# Nanobody mutations at the surface of an Asteroideae P-loop hydrolase

The target was a P-loop containing nucleoside triphosphate hydrolase from Asteroideae, possibly a single domain of the full protein. The site took in a glycine-rich loop, the helix that follows it, neighbouring strands and the C-terminal tail. The binder was a 119-residue nanobody.

Target sequence: MIGIWGMGGGGKTTLARAVYVHISTYFDCKSFIENVSEASKKFGLKELQEQVLSDVLYDENIYVKSVSDGKNLMKKILPSRKVLVVLDDVDDIEQLEALAGGPNWFTPGSKIIITTRDTHVLVAHHVKFIYNIN

Starting nanobody: EVQLVESGGGLVQPGGSLRLSCAASGRTSDVLFYGWFRQAPGQEREFVALIFPSDDATDYSDSAKGRFTISRDNAKNTVYLQMNSLKPEDTGVYFCAAGDDTPDFEQYWGQGTQVTVSS

The two are predicted to dock like this:
Amino acid sequence: MIGIWGMGGGGKTTLARAVYVHISTYFDCKSFIENVSEASKKFGLKELQEQVLSDVLYDENIYVKSVSDGKNLMKKILPSRKVLVVLDDVDDIEQLEALAGGPNWFTPGSKIIITTRDTHVLVAHHVKFIYNIN
Amino acid sequence: EVQLVESGGGLVQPGGSLRLSCAASGRTSDVLFYGWFRQAPGQEREFVALIFPSDDATDYSDSAKGRFTISRDNAKNTVYLQMNSLKPEDTGVYFCAAGDDTPDFEQYWGQGTQVTVSS
Repeated sequence: MIGIWGMGGGGKTTLARAVYVHISTYFDCKSFIENVSEASKKFGLKELQEQVLSDVLYDENIYVKSVSDGKNLMKKILPSRKVLVVLDDVDDIEQLEALAGGPNWFTPGSKIIITTRDTHVLVAHHVKFIYNIN
Repeated sequence: EVQLVESGGGLVQPGGSLRLSCAASGRTSDVLFYGWFRQAPGQEREFVALIFPSDDATDYSDSAKGRFTISRDNAKNTVYLQMNSLKPEDTGVYFCAAGDDTPDFEQYWGQGTQVTVSS
């Protein structure tokens, strides 16, 4: 089960973190990626994939050799756990495709929270995500 | 589905106080959180305060902390925002919001209530 929730405006990271902290005990694993738009430019998407996988597997030694490799690893690993993932301040659909690319990445009961300043990114990803799950 | 109706907005002088109300109806048992957001002219909507119905835990934006208090009357399904020490920069349309804990993780918004702080 995948929930997607978009929020525009100031204070969205504060809201997302408060919700994340409050509900995280209901999940097997959790990952919060702060400021995806800036972090992806600074470190690259494969580094963010490593962070999500490390959080989910509780293993700091996760290596991702390419964004494509990271997508494949996430498809294999994420469905085995009930995960809570927050992708904060997403501004490009490529970021969502790399970090939460489809409904088959997740098991029922997992939740994906996306904050964005660009509602078009949320609408496009939301339609694609919900349709394929259900 | 959750319906939200705000009230309590108005004109107030700097330093004054207002209490906003948000009446919730519908599937309120599935609500994970209620929140208040505000939007000044020409600005994006910004977070003000959050409350979780399960344990009444709260959180606030930096601009609201110390001046605003979010609270809830469980029996009336009503969420309040007590706003004290109001400043002109608090002017805007205040929206009540709810996020549910269903598989779809839907969010709901009220129509907003205008708050104007001016001398």

All structures and binding effects described here were computed, not measured. Nanobody numbering runs sequentially along the chain and follows no antibody scheme. Each mutant was made from, and compared with, the current lead, the best design up to that point.

In the starting model, the nanobody's CDR1 and CDR2 lay against the target helix, and its framework met the glycine-rich loop. CDR3 reached the strands around target W5 and K111.

## CDR1 and CDR2 along the helix

The first mutant carried L32I in CDR1, and predicted affinity fell. L32 had packed against target I23, whereas the mutant could not be placed on the target with confidence. Isoleucine is just as hydrophobic but branches closer to the backbone, so side-chain shape may have mattered here.

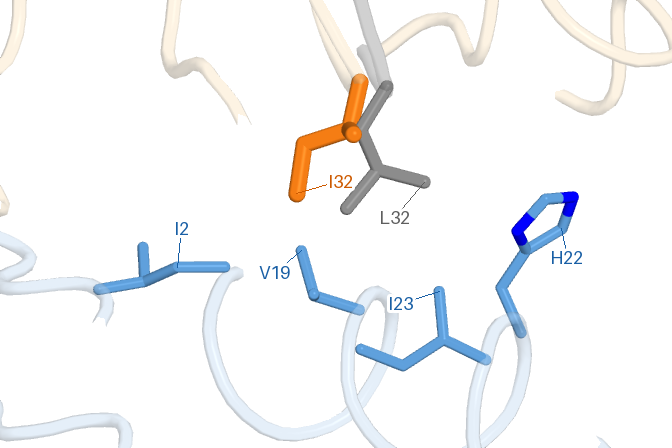
L32I beside target V19, H22 and I23, with the old side chain in gray, the new one in orange and target residues in blue. Throughout, dashed lines are the polar contacts of just the one model drawn; some don't hold up in repeat predictions, and the text doesn't count them.

With D55R in CDR2, computed binding went down. D55 had formed a hydrogen bond with target H22, and the arginine mutant gave no reliable model of the complex. A long, positive side chain was probably a poor substitute for a short hydrogen-bond acceptor next to histidine.

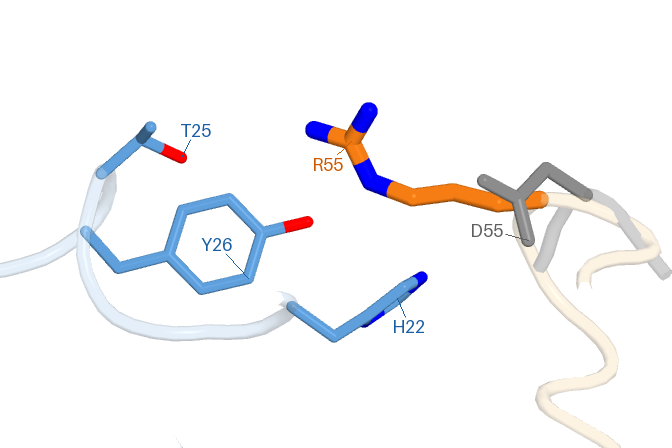
D55R, laid onto the earlier design's pose, near target H22, T25 and Y26.

The pair F52L in CDR2 and D101E in CDR3 was predicted to bind more weakly. F52 had rested on target V19 and H22, and D101 had made a salt bridge with target K111. The mutant's placement was uncertain. Either the loss of the flat ring or the longer acid could have been responsible.

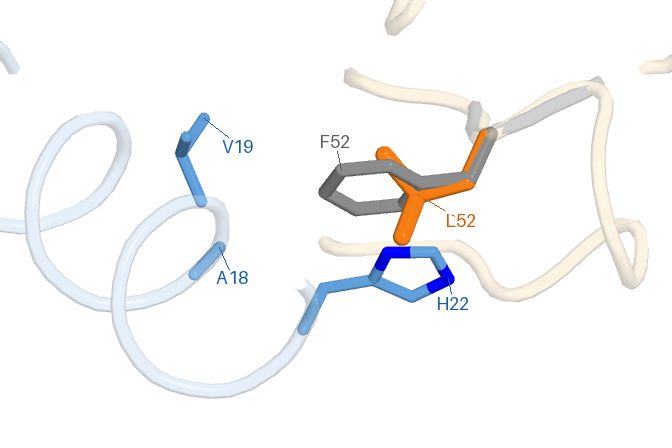
F52L, laid onto the earlier design's pose, with target A18, V19 and H22.

## CDR3 at the strands and the surrounding contacts

F105W left predicted affinity about the same. In CDR3, F105 had packed on target G3, W5, K111 and I113. Tryptophan kept G3, W5 and K111 but exchanged I113 for I23, so the larger ring seemed to trade one hydrophobic contact for another. The lead kept its phenylalanine.

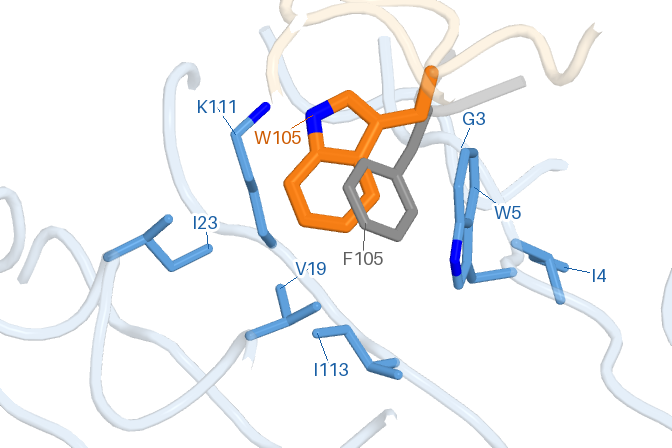
F105W among target G3, W5, I23, K111 and I113.

For D100E in CDR3, the predicted effect was positive, and this mutant became the current lead. D100 had made no steady contact with the target, and E100 only grazed target W5, too little to explain the gain. The nanobody also shifted on the target, leaving its F105 and D101 only lightly engaged and its Q107 against target Y131.

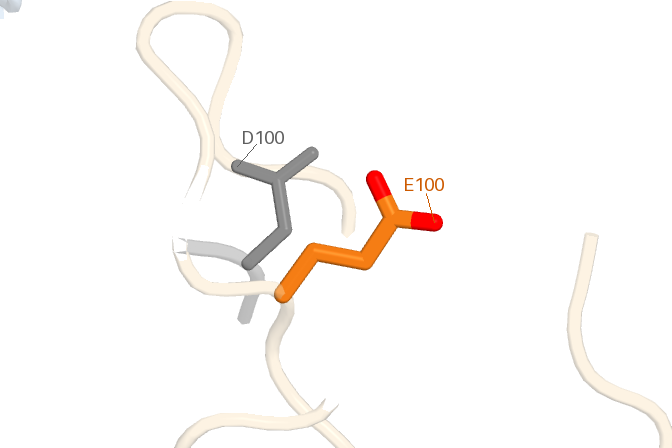
D100E, with no target residue close enough to be drawn.

Computed binding went down when L50A in CDR2 was combined with P103F and F105Y in CDR3. L50 had packed on target L15 and A18, P103 had lain on target M1, and F105 had brushed target W5. No dependable arrangement emerged for the mutant. Alanine may have left a gap against the helix, and removing proline may have loosened CDR3, but the effects could not be separated.

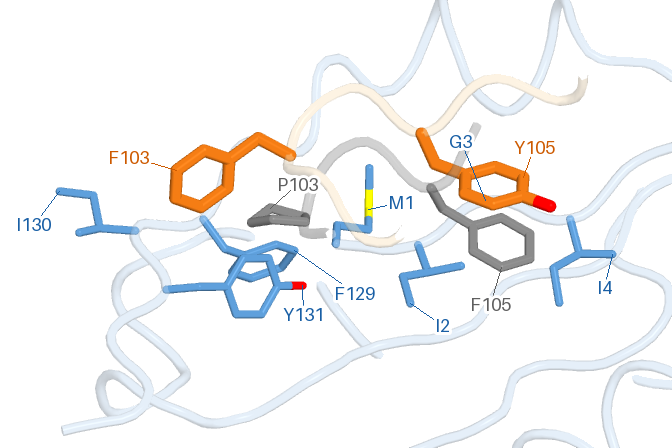
F105Y and P103F near target M1, I2, G3, I4 and F129 to Y131.

Next came D101V with D104F, both in CDR3, and predicted affinity fell. The aspartates had been in marginal contact with target K111 and K128, respectively, and the mutant lacked a well-defined binding mode. Losing negative charge near these lysines might have contributed, though such faint contacts offered little explanation.

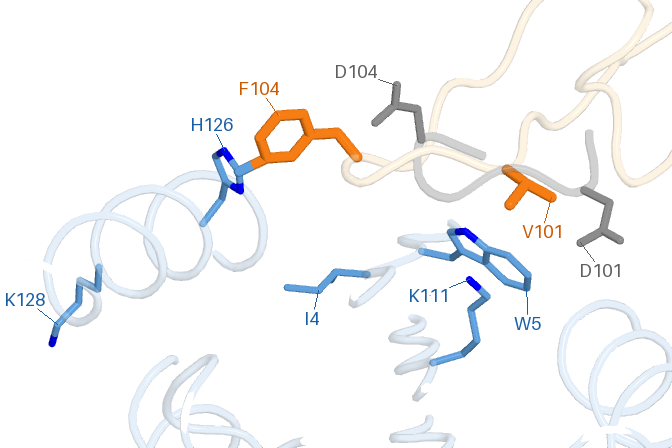
D104F and D101V with target W5, K111, H126 and K128.

Q107E, on its own, had a negative predicted effect. This CDR3 glutamine had packed against target Y131, and with glutamate the complex could not be modelled confidently. The two side chains are nearly the same shape, so the added charge may have been unwelcome in this lead's orientation.

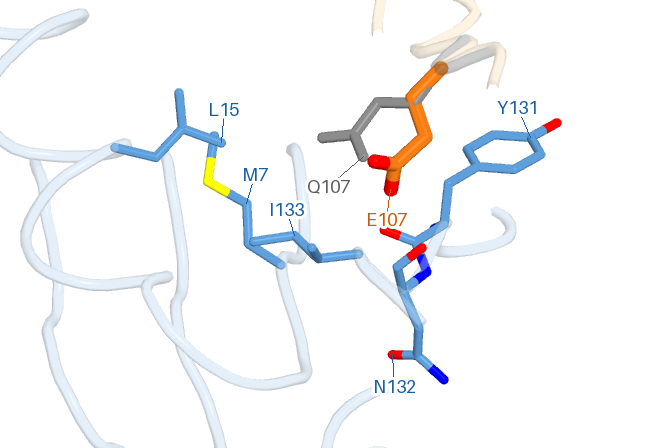
Q107E, laid onto the earlier design's pose, near target M7, L15, Y131 and I133.

A mutant combining L32I, D59N and D101G was predicted to bind more weakly. L32 had packed on target W5 and I23, D59 in CDR2 had rested on target A18, and D101 had just reached target K111. Where the mutant sat was unclear. L32I had already been unfavourable alone, but the neutral amide or the flexible glycine could also have played a part.

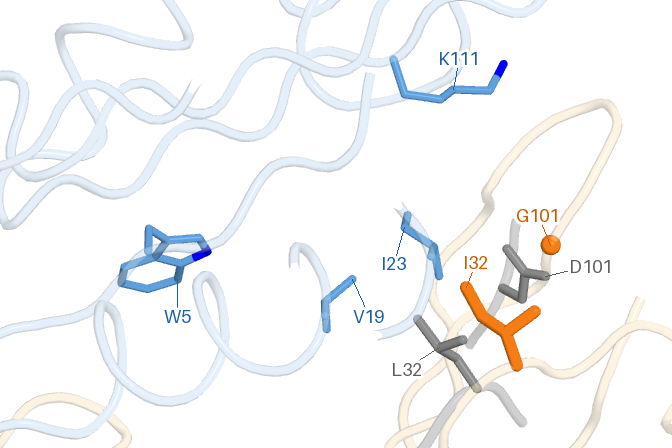
L32I and D101G beside target W5, V19, I23 and K111.

With D101V, T102F and Q107E together in CDR3, predicted affinity rose sharply, and the mutant became the current lead. T102 had made no steady contact, whereas F102 packed on target I23, Y26, F27 and K111. V101 replaced a faint touch on target K111 with packing and a backbone hydrogen bond. E107 went from packing on target Y131 to bonding with its backbone and packing on target I130.

The nanobody shifted again, bringing its F33 onto target W5, its F37 onto target Y131 and its E46 onto target G10. F102 was a plausible source of the gain, since an aromatic ring suits a patch of aromatic and aliphatic side chains, and the other two mutations had each appeared in less favourable mutants. No mutant isolated it, however, and all three were carried forward.

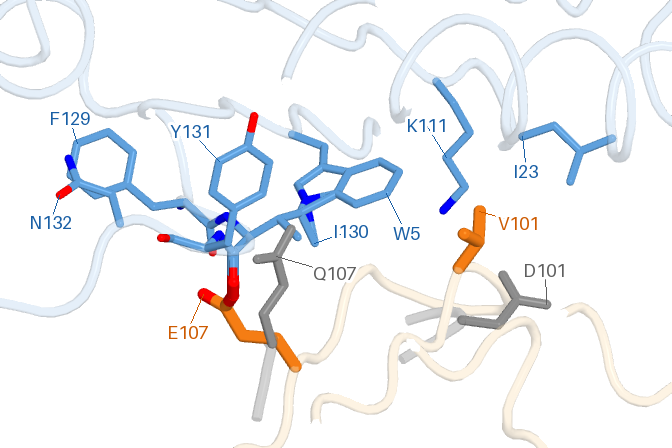
Q107E and D101V with target W5, K111, I130 and Y131.

## Hydrophobic contacts on the helix and strands

Computed binding dropped steeply for L32D with F52H. L32 had packed on target I23, and F52 had covered target A18, V19 and H22. The prediction no longer settled on a credible complex. Both mutations put polar groups against a largely nonpolar helix face, where shedding water, especially from aspartate, would probably be costly.

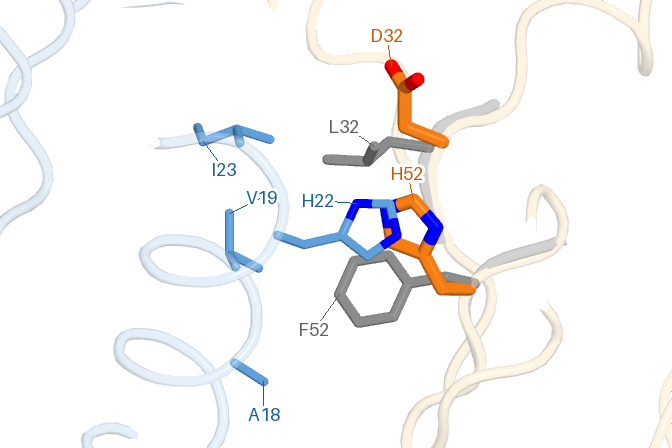
F52H and L32D, laid onto the earlier design's pose, with target A18, V19, H22 and I23.

The predicted effect of F33Y in CDR1, together with F102I and F105W, was negative. Y33 kept the phenylalanine's contacts with target L15 and V19 but lost target W5. I102 retained only target K111, giving up I23, Y26 and F27. F105 had packed on target G3, I4, W5 and K111 and made a backbone hydrogen bond with target K128, while W105 lay on target V19 and I113 instead.

Elsewhere, nanobody V101 gained target V19, but F47 lost target L15 and S54 lost its hydrogen bond to target H22. The altered side chains appeared to disturb packing well beyond their own positions.

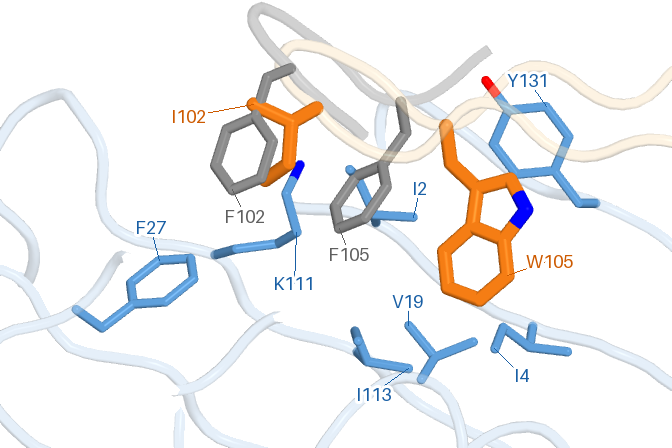
F105W and F102I among target I4, V19, F27, K111 and I113.

The combination of F52S, F102V and E106Q was predicted to bind far more weakly. It removed the ring on target A18, V19 and H22, the ring on target I23, Y26, F27 and K111, and the salt bridge from CDR3's E106 to target K128. No trustworthy model resulted. Serine and valine were probably too small to cover those surfaces, and glutamine could not supply the charge.

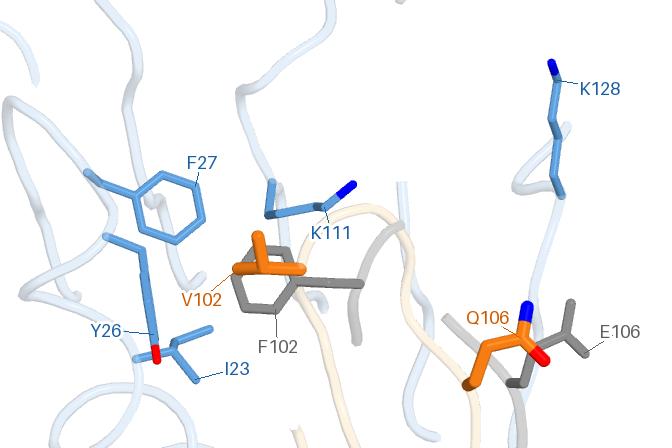
F102V and E106Q near target I23, Y26, F27, K111 and K128.

F105W was then tried alone on this lead, and predicted affinity fell. Of the phenylalanine's partners on the target, G3, I4, W5, K111 and K128, tryptophan kept only I4. Nanobody F37 also lost target Y131, and E107 lost target I130 and Y131. The larger ring had been tolerated in the starting design, but apparently no longer fitted once CDR3 had rearranged.

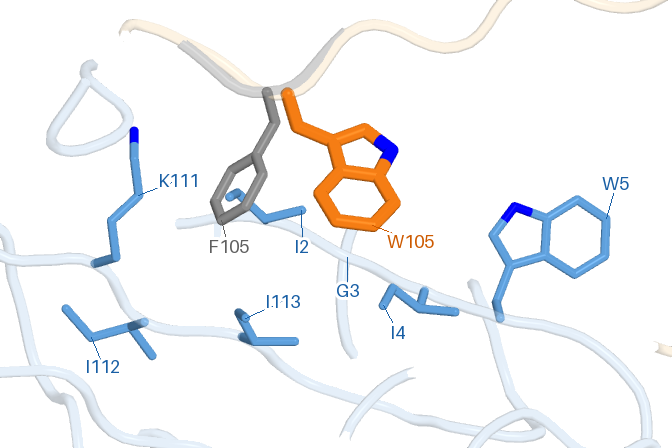
F105W beside target G3, I4, W5, K111 and I113.

## The helix end and the C-terminal tail

F102T with E107Q, which restored both starting residues, sent computed binding far down. F102 had packed on target I23, Y26, F27 and K111, and E107 had engaged target I130 and the backbone of Y131. The mutant could not be positioned reliably. Loss of the ring seemed the likelier cause, as small, polar threonine had made no steady contact there before, although both positions changed at once.

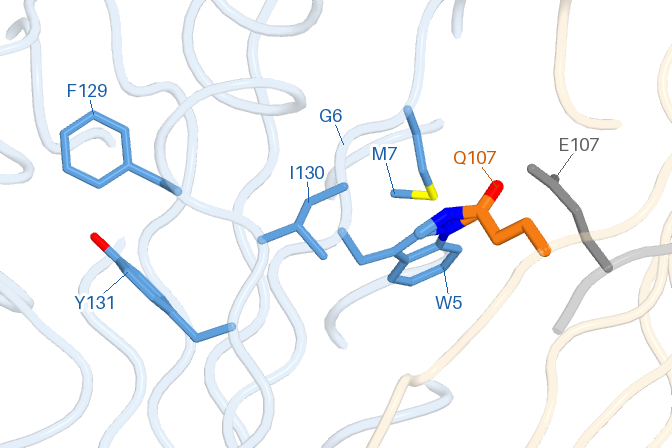
E107Q with target W5, G6, I130 and Y131.

Predicted affinity rose with S54D in CDR2 plus E107Q, and this mutant became the current lead. Like the serine before it, D54 formed a hydrogen bond with target H22, and its carboxylate may have been the better partner for histidine. Q107 gave up the glutamate's hold on target I130 and Y131 and only skimmed target W5, Y131 and N132. Nanobody F37 also lost target Y131, so the contacts alone did not account for the gain.

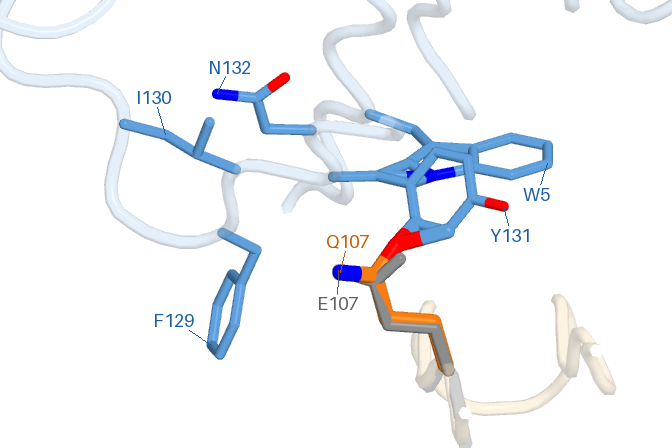
E107Q near target W5, I130, Y131 and N132.

Q107E on this lead made no appreciable difference to computed binding. Glutamate replaced the glutamine's light touches with packing on target I130 and a hydrogen bond to its backbone. Because either residue served about equally here, S54D was the probable source of the preceding gain. The lead kept Q107.

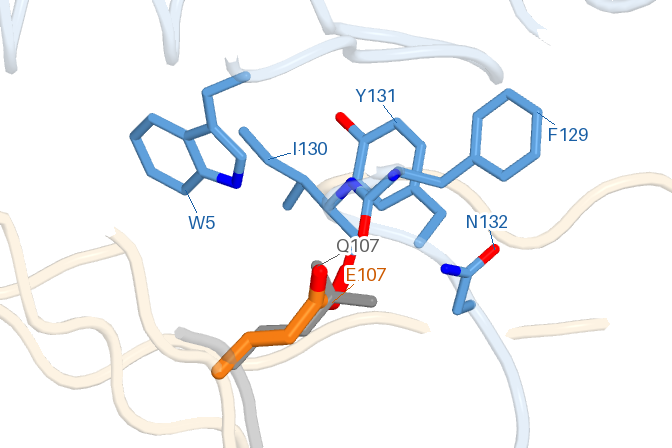
Q107E beside target W5, F129, I130 and Y131.

## The interface as a whole

The best design carried S54D, D100E, D101V and T102F. It was predicted to bind far more tightly than the starting nanobody, and its interface was modelled with confidence.

Final nanobody: EVQLVESGGGLVQPGGSLRLSCAASGRTSDVLFYGWFRQAPGQEREFVALIFPDDDATDYSDSAKGRFTISRDNAKNTVYLQMNSLKPEDTGVYFCAAGEVFPDFEQYWGQGTQVTVSS

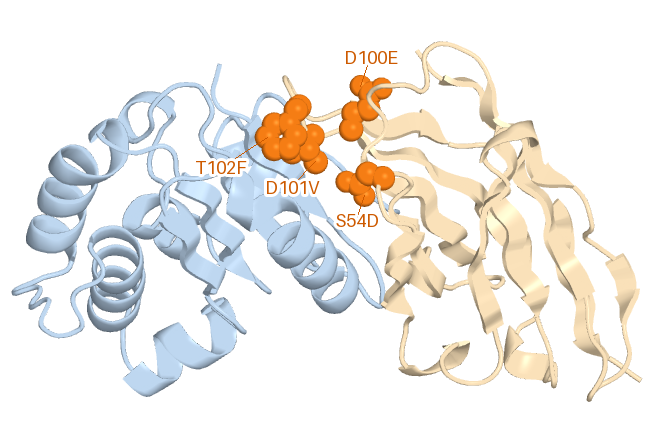
The final complex, with the target in pale blue, the nanobody in pale orange and side chains that differ from the start as orange spheres.

The predictions favoured hydrophobic cover along the target helix: nanobody L32 on I23, F33 on L15 and V19, L50 on L15 and A18, and F52 on A18, V19 and H22. They also favoured an acidic hydrogen-bond partner for target H22, supplied by D54. In the framework, F47 paired backbones with target G10 and packed on T14 and L15, while F37 and W109 rested on target I133. These framework positions were never varied.

In CDR3, the models favoured phenylalanine at 102, against target I23, Y26, F27 and K111, and at 105, over target G3, I4, W5, K111 and I113. Target K111 was held by packing and by backbone hydrogen bonds from V101 and P103, with no need for the original salt bridge. Glutamate was preferred to aspartate at 100 for no evident reason, and position 107 accepted glutamine or glutamate in the final setting.

The predictions argued against isoleucine at 32, arginine at 55 and, in the rearranged CDR3, tryptophan at 105. Polar residues on the nonpolar helix face and smaller replacements for F52 or F102 also looked best avoided, although those were only tested alongside other mutations.